Scientist: What is the target, and how does the starting design sit on it?

The target, a pentapeptide repeat-containing protein from a Terriglobia bacterium: MADNEHFELLMRDVDAWNRWREEHPKEKPDLAYAVMRGANLTLANLSWAQLREADLVLANLRGADLRHADLSGANLIGARLMGVDLAHANICGADLSTAEDLTEEQLRETRGDAFTKLPDELHAPENWASKNPKRRSMPKND

The starting design, a 68-residue minibinder: SPEEEFRRLRRELEAKLAAGSPEAAALLEELRGAVLAVMKKYGPDHPEFQAVFAEYMALREELKRQRR

Structure prediction before any mutation:
Amino acid sequence: MADNEHFELLMRDVDAWNRWREEHPKEKPDLAYAVMRGANLTLANLSWAQLREADLVLANLRGADLRHADLSGANLIGARLMGVDLAHANICGADLSTAEDLTEEQLRETRGDAFTKLPDELHAPENWASKNPKRRSMPKND
Amino acid sequence: SPEEEFRRLRRELEAKLAAGSPEAAALLEELRGAVLAVMKKYGPDHPEFQAVFAEYMALREELKRQRR
Repeated sequence: MADNEHFELLMRDVDAWNRWREEHPKEKPDLAYAVMRGANLTLANLSWAQLREADLVLANLRGADLRHADLSGANLIGARLMGVDLAHANICGADLSTAEDLTEEQLRETRGDAFTKLPDELHAPENWASKNPKRRSMPKND
Repeated sequence: SPEEEFRRLRRELEAKLAAGSPEAAALLEELRGAVLAVMKKYGPDHPEFQAVFAEYMALREELKRQRR
């Protein structure tokens, strides 16, 4: 579940949130399962944030930094994503099906899967299909 | 005013980017704060905010290109 202090700060003032992030660069914000429908998160520093299963329906995320964020299972239906940075974000199982202004370039360095829903006009990048999903112990002769 | 602060920081960041200065990243963060102040004044869909947002995004992309 989301950390209540992280959630309240972000919802109150993105600029104050970003300053807090600058002062605590090693902390990973905990916003798992947070309900942020329609929130204005423009230019928010959400890098490294735990956003698993978060409700971001209709959220304004334009220019937000989501690098390395865990958005697995998040609901981003109708979210505004112009200029968002998703490099190394986990969007497995996330619903982006009607997200606005999402481009294939924004998806190139993401981690997604067969359950990630994209707007109809976009194609999943090839890197979502790992060629070596398991690297286990080396084989033995016997 | 937040518009005047944005223009001041933009000019400073442009100079640091042209020089390849390591200070550019810190200035970009200050500029982001000024952009948010403009958004607070006008709202996220107002043309004044959209103009400063576009300029900020262009400078952010320039910094990323310099860092390869």

Colleague: None of these binders has been made or assayed, so every structure and outcome is a prediction. The binder lays its second and third helices against the target, with R32, V35, L36, F53 and Y56 gathered around the target's L43. Farther out, the binder's D45 and K64 form salt bridges with the target's R80 and D85.

Scientist: What does L36P do in the second helix?

Colleague: It is predicted to bind far worse. The leucine rests against the target's V14, D15 and L43, while the mutant has no reliable placement. Proline probably both distorts the helix and gives up that packing.

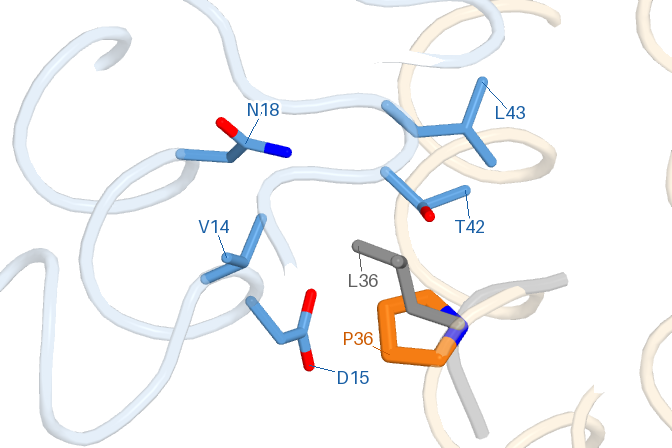
L36P overlaid on the parent's pose near target V14, D15 and L43, with the old side chain gray, the new one orange and target residues blue. Only one of the repeated predictions is pictured each time, with dashes for its possible hydrogen bonds; the description keeps to bonds found in a majority of the models.

Scientist: And E29S, earlier in that helix?

Colleague: The modelled interface improves. The glutamate sits beside the target's E22, another negative charge. Serine hydrogen-bonds to E22 instead, and the binder's R32 gains a salt bridge with it, so relief of repulsion is a likely cause. This mutant becomes the parent.

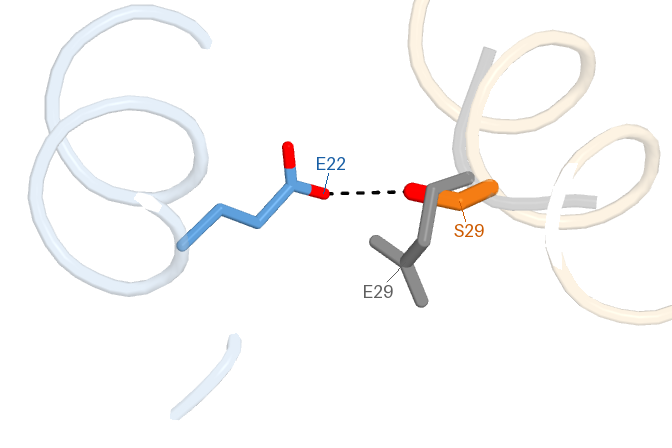
E29S beside target E22.

Scientist: What about F53L, in the third helix?

Colleague: It is predicted to bind much worse. The ring spans the target's T42, L43, R62, G63 and M82, but leucine reaches only L43, and the binder's M57 also loses touch with G63. Being hydrophobic seems insufficient without the ring's breadth.

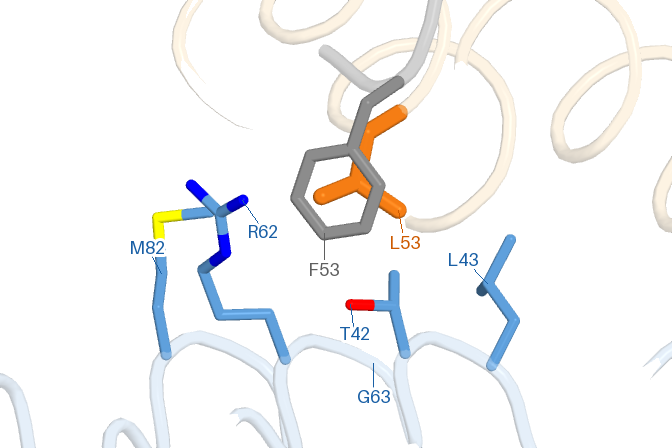
F53L with target T42, L43, R62, G63 and M82.

Scientist: How does R60F+K64E fare?

Colleague: The modelled interface deteriorates sharply, leaving no dependable pose. In the parent, R60 hydrogen-bonds to the backbone of the target's G63 and G83, and K64 pairs with D85. Phenylalanine's ring cannot donate those bonds, and glutamate would face a like charge. Either swap could be responsible.

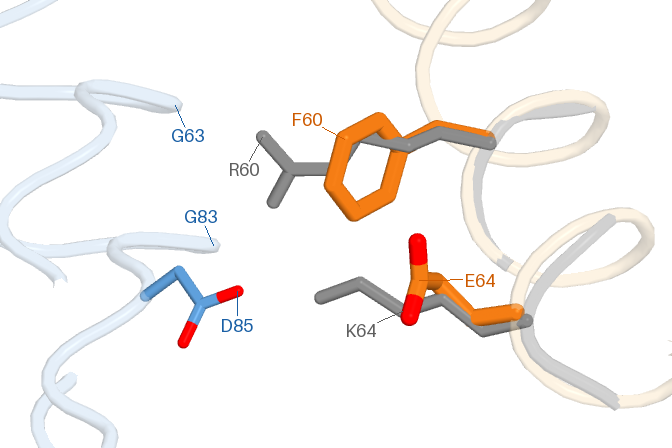
R60F+K64E overlaid on the parent's pose near target G63, G83 and D85.

Scientist: And M39I+D45L?

Colleague: That mutant is predicted to bind far worse. In the second helix, methionine lies against the target's N40 and T42, whereas isoleucine keeps only T42. In the following loop, leucine merely grazes R80, where aspartate makes a salt bridge. The two losses can't be weighed separately.

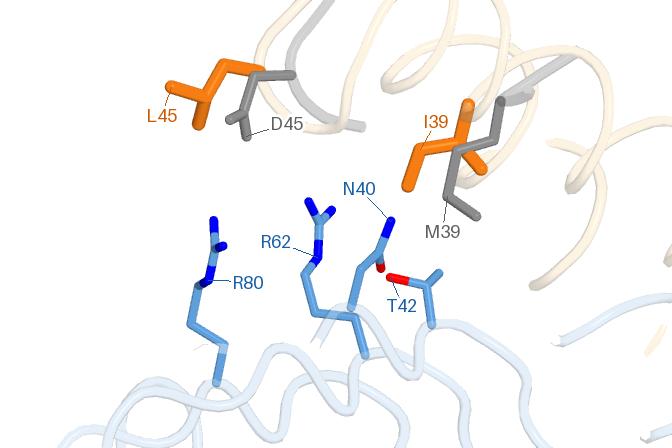
M39I+D45L with target N40, T42, R62 and R80.

Scientist: What happens with S29Y+F53W?

Colleague: The modelled interface deteriorates badly, and the binder's position becomes uncertain. Tyrosine replaces the small serine bonded to the target's E22, while tryptophan enlarges the ring over L43 and G63. Crowding at either site is plausible.

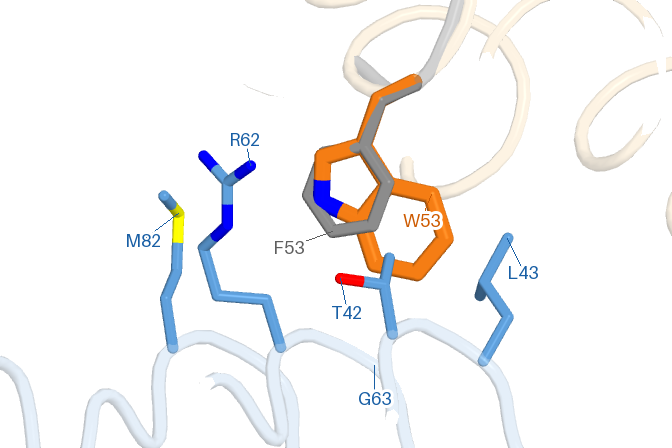
F53W overlaid on the parent's pose near target L43, R62, G63 and M82.

Scientist: What about F49I+M57Q, both in the third helix?

Colleague: The pair is predicted to bind far worse, with no trustworthy pose. The parent's F49 only brushes the target's T42 and R62, and M57 covers G63 and G83. Glutamine may be too polar for that patch, or the lost ring may support the binder's own fold.

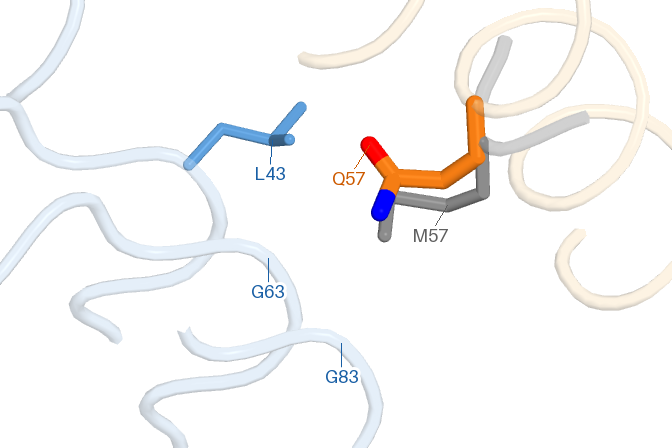
M57Q with target L43, G63 and G83.

Scientist: And G33Y+F53D?

Colleague: The modelled interface deteriorates severely, and no clear pose emerges. G33, in the second helix, just reaches the target's D15, so tyrosine might crowd it. Aspartate at 53 would put a charge where the ring meets the nonpolar L43 and M82, which is probably costly.

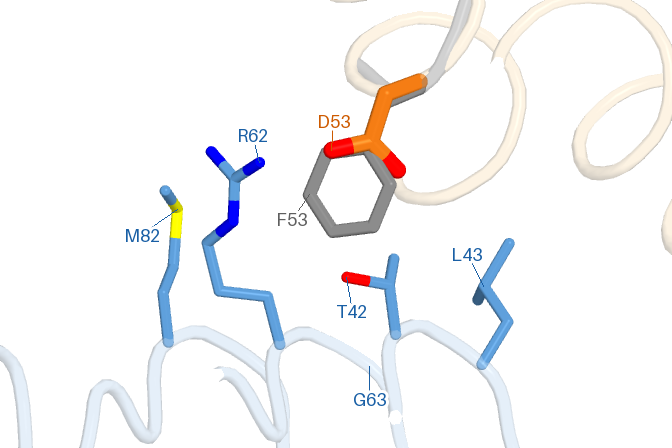
F53D overlaid on the parent's pose near target L43, R62, G63 and M82.

Scientist: How does L36V+F53H come out?

Colleague: It is predicted to bind much worse, again without a reliable placement. Both positions contact the target's L43 in the parent. Valine is shorter than leucine, and histidine is smaller and more polar than phenylalanine, so the cover over L43 may thin from both sides.

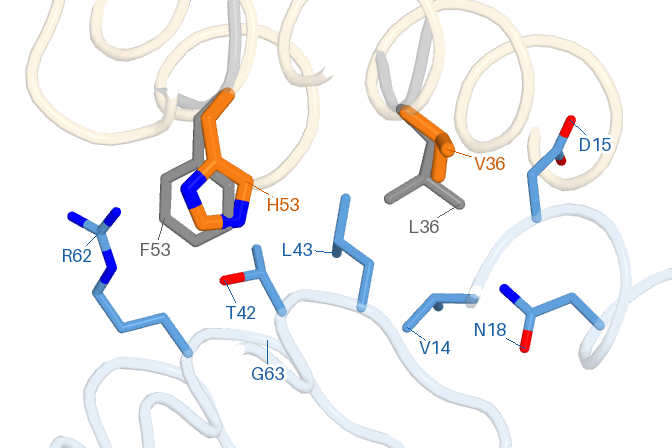
L36V+F53H overlaid on the parent's pose near target V14, D15, L43, R62 and G63.

Scientist: What does R32E+F53M do?

Colleague: The modelled interface deteriorates greatly, and the pose is unresolved. R32 lies against the target's N18 and L43 and pairs with E22, which glutamate would be expected to repel. Methionine at 53 trades a flat ring for a flexible chain. Both could contribute.

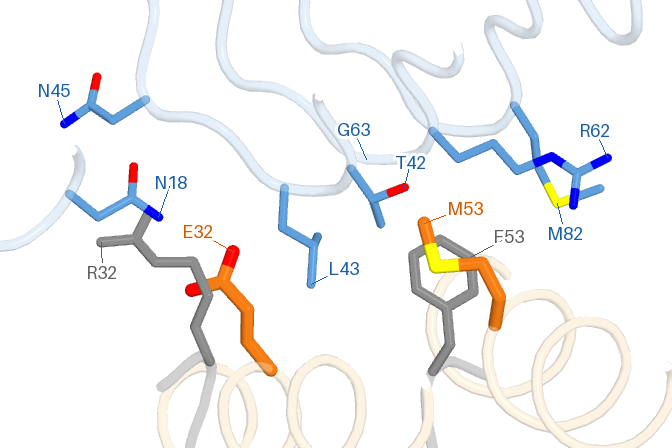
R32E+F53M with target N18, L43, R62, G63 and M82.

Scientist: And G33S+F53Y?

Colleague: It is predicted to bind worse. Serine adds a hydrogen bond to the target's D15. Tyrosine keeps most of the ring's contacts and bonds to the backbone of G63 and M82, but loses T42. Burying polar groups may cost more than the new bonds return, though the contacts alone don't settle it.

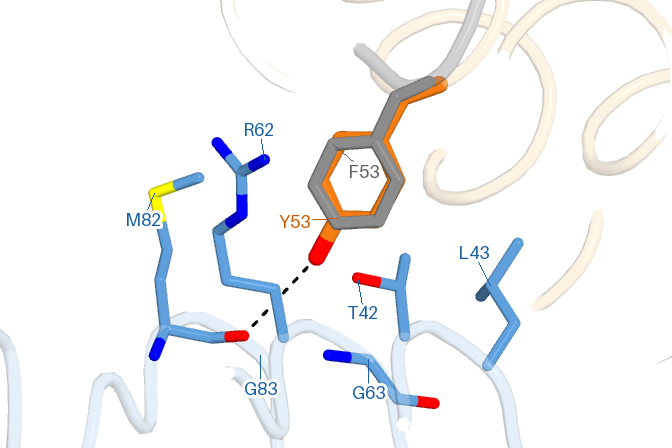
F53Y with target T42, L43, R62, G63 and M82.

Scientist: What about M57I alone?

Colleague: The modelled interface holds about level. Isoleucine still sits on the target's G83 but lets go of G63, suggesting that this contact is dispensable. The parent keeps its methionine.

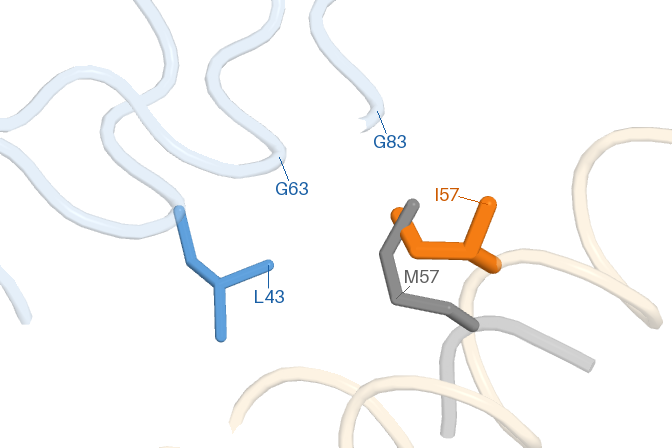
M57I with target L43, G63 and G83.

Scientist: And R32K+M57V?

Colleague: That one is predicted to bind far worse. Lysine stays against the target's L43 and bonds to its backbone, but loses N18 and the salt bridge with E22. Valine hardly reaches G83, and the binder's L36 slips off V14. Keeping the charge at 32 and a nonpolar residue at 57 apparently doesn't preserve the fit.

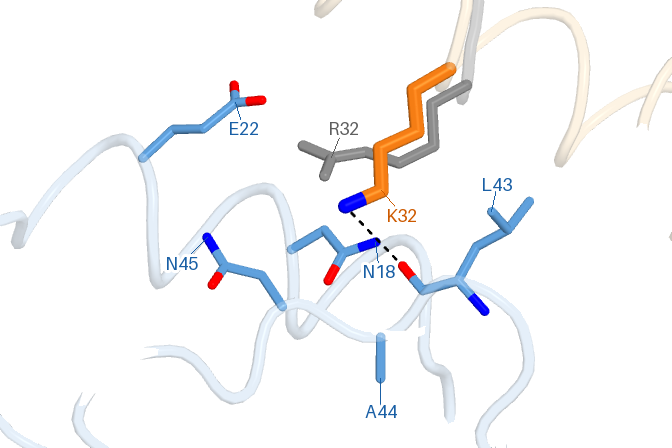
R32K with target N18, E22 and L43.

Scientist: How does L36N+Q50E do?

Colleague: The modelled interface deteriorates heavily. Asparagine keeps the target's D15 but loses V14 and L43. In the third helix, glutamate turns Q50's hydrogen bond with the target's R62 into a salt bridge. The lost nonpolar packing looks the likelier cause, though the swaps come together.

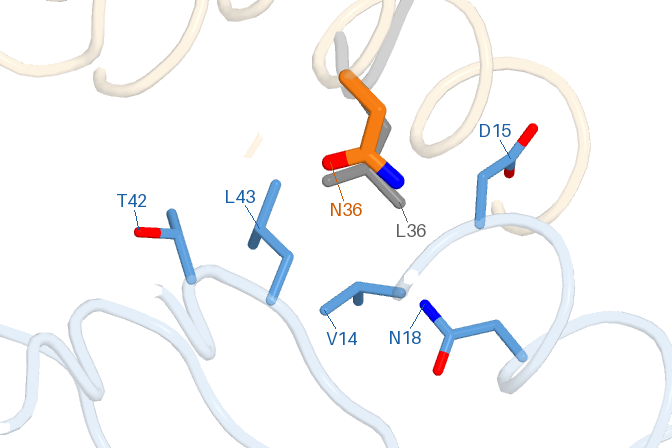
L36N with target V14, D15 and L43.

Scientist: What about L36H by itself?

Colleague: It is predicted to bind far worse. Histidine retains the target's V14, D15 and L43 and adds a hydrogen bond to T42's backbone, so the contacts don't explain the drop. Perhaps the site needs leucine's particular shape and nonpolar character.

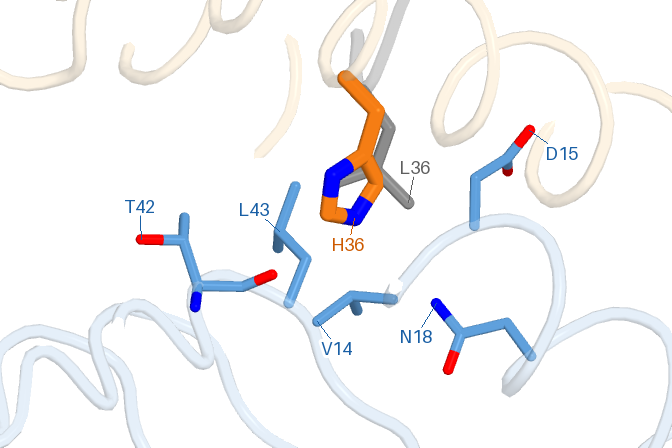
L36H with target V14, D15, T42 and L43.

Scientist: And F53I?

Colleague: The modelled interface deteriorates sharply, with no credible pose. Branched isoleucine presumably cannot cover the stretch from the target's T42 to M82 as the flat ring does, in keeping with the leucine result.

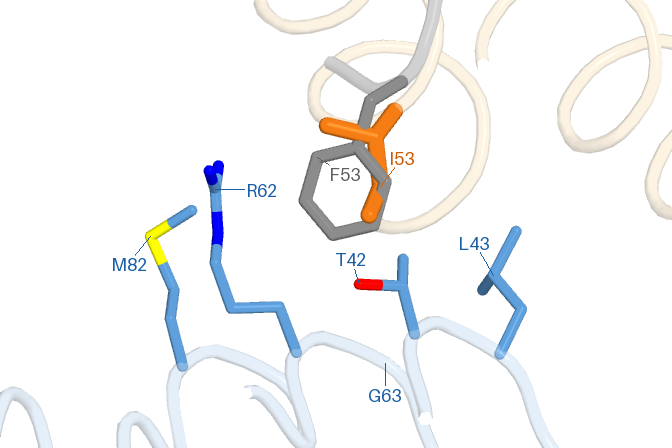
F53I with target T42, L43, R62, G63 and M82.

Scientist: What does V35A+Q50D do?

Colleague: It is predicted to bind better, and both swaps are kept. Alanine largely withdraws from the target's L43, aspartate replaces the hydrogen bond to R62 with a salt bridge, and the binder's F49 settles onto T42. The charge pair may help, as may the room alanine leaves, but neither is isolated. Glutamate makes the same bridge in the L36N+Q50E mutant, so the bridge alone guarantees nothing.

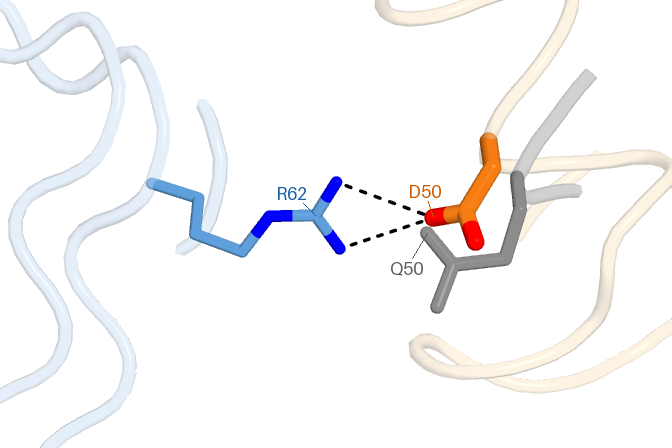
Q50D beside target R62.

Scientist: Which design comes out best overall?

Colleague: The one carrying E29S+V35A+Q50D, which is predicted to bind far better than the start. Its interface is confidently modelled and also shows the binder's K40 paired with the target's D13.

Its sequence: SPEEEFRRLRRELEAKLAAGSPEAAALLSELRGAALAVMKKYGPDHPEFDAVFAEYMALREELKRQRR

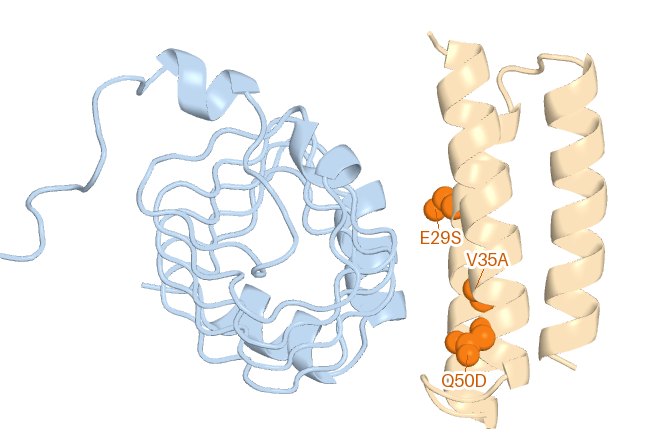
The final complex, target pale blue and binder pale orange, with side chains that differ from the start as orange spheres.

Scientist: So what does this target want from a binder?

Colleague: The predictions favor a closely fitted nonpolar center around the target's L43, with leucine at binder position 36 and phenylalanine at 53. Position 57 accepts methionine or isoleucine, and 35 can be as small as alanine, at least alongside D50.

Around that center, they favor complementary polar groups: serine at 29 and arginine at 32 for the target's E22, and aspartate at 50 for R62. The binder's M39, D45, F49, R60 and K64 are worth keeping, though the evidence for each comes from paired swaps.

They disfavor an acid facing the target's E22, proline or polar side chains at 36, and smaller aliphatic ones at 53. Extra hydrogen bonds near the center are not predicted to make up for changing those two residues.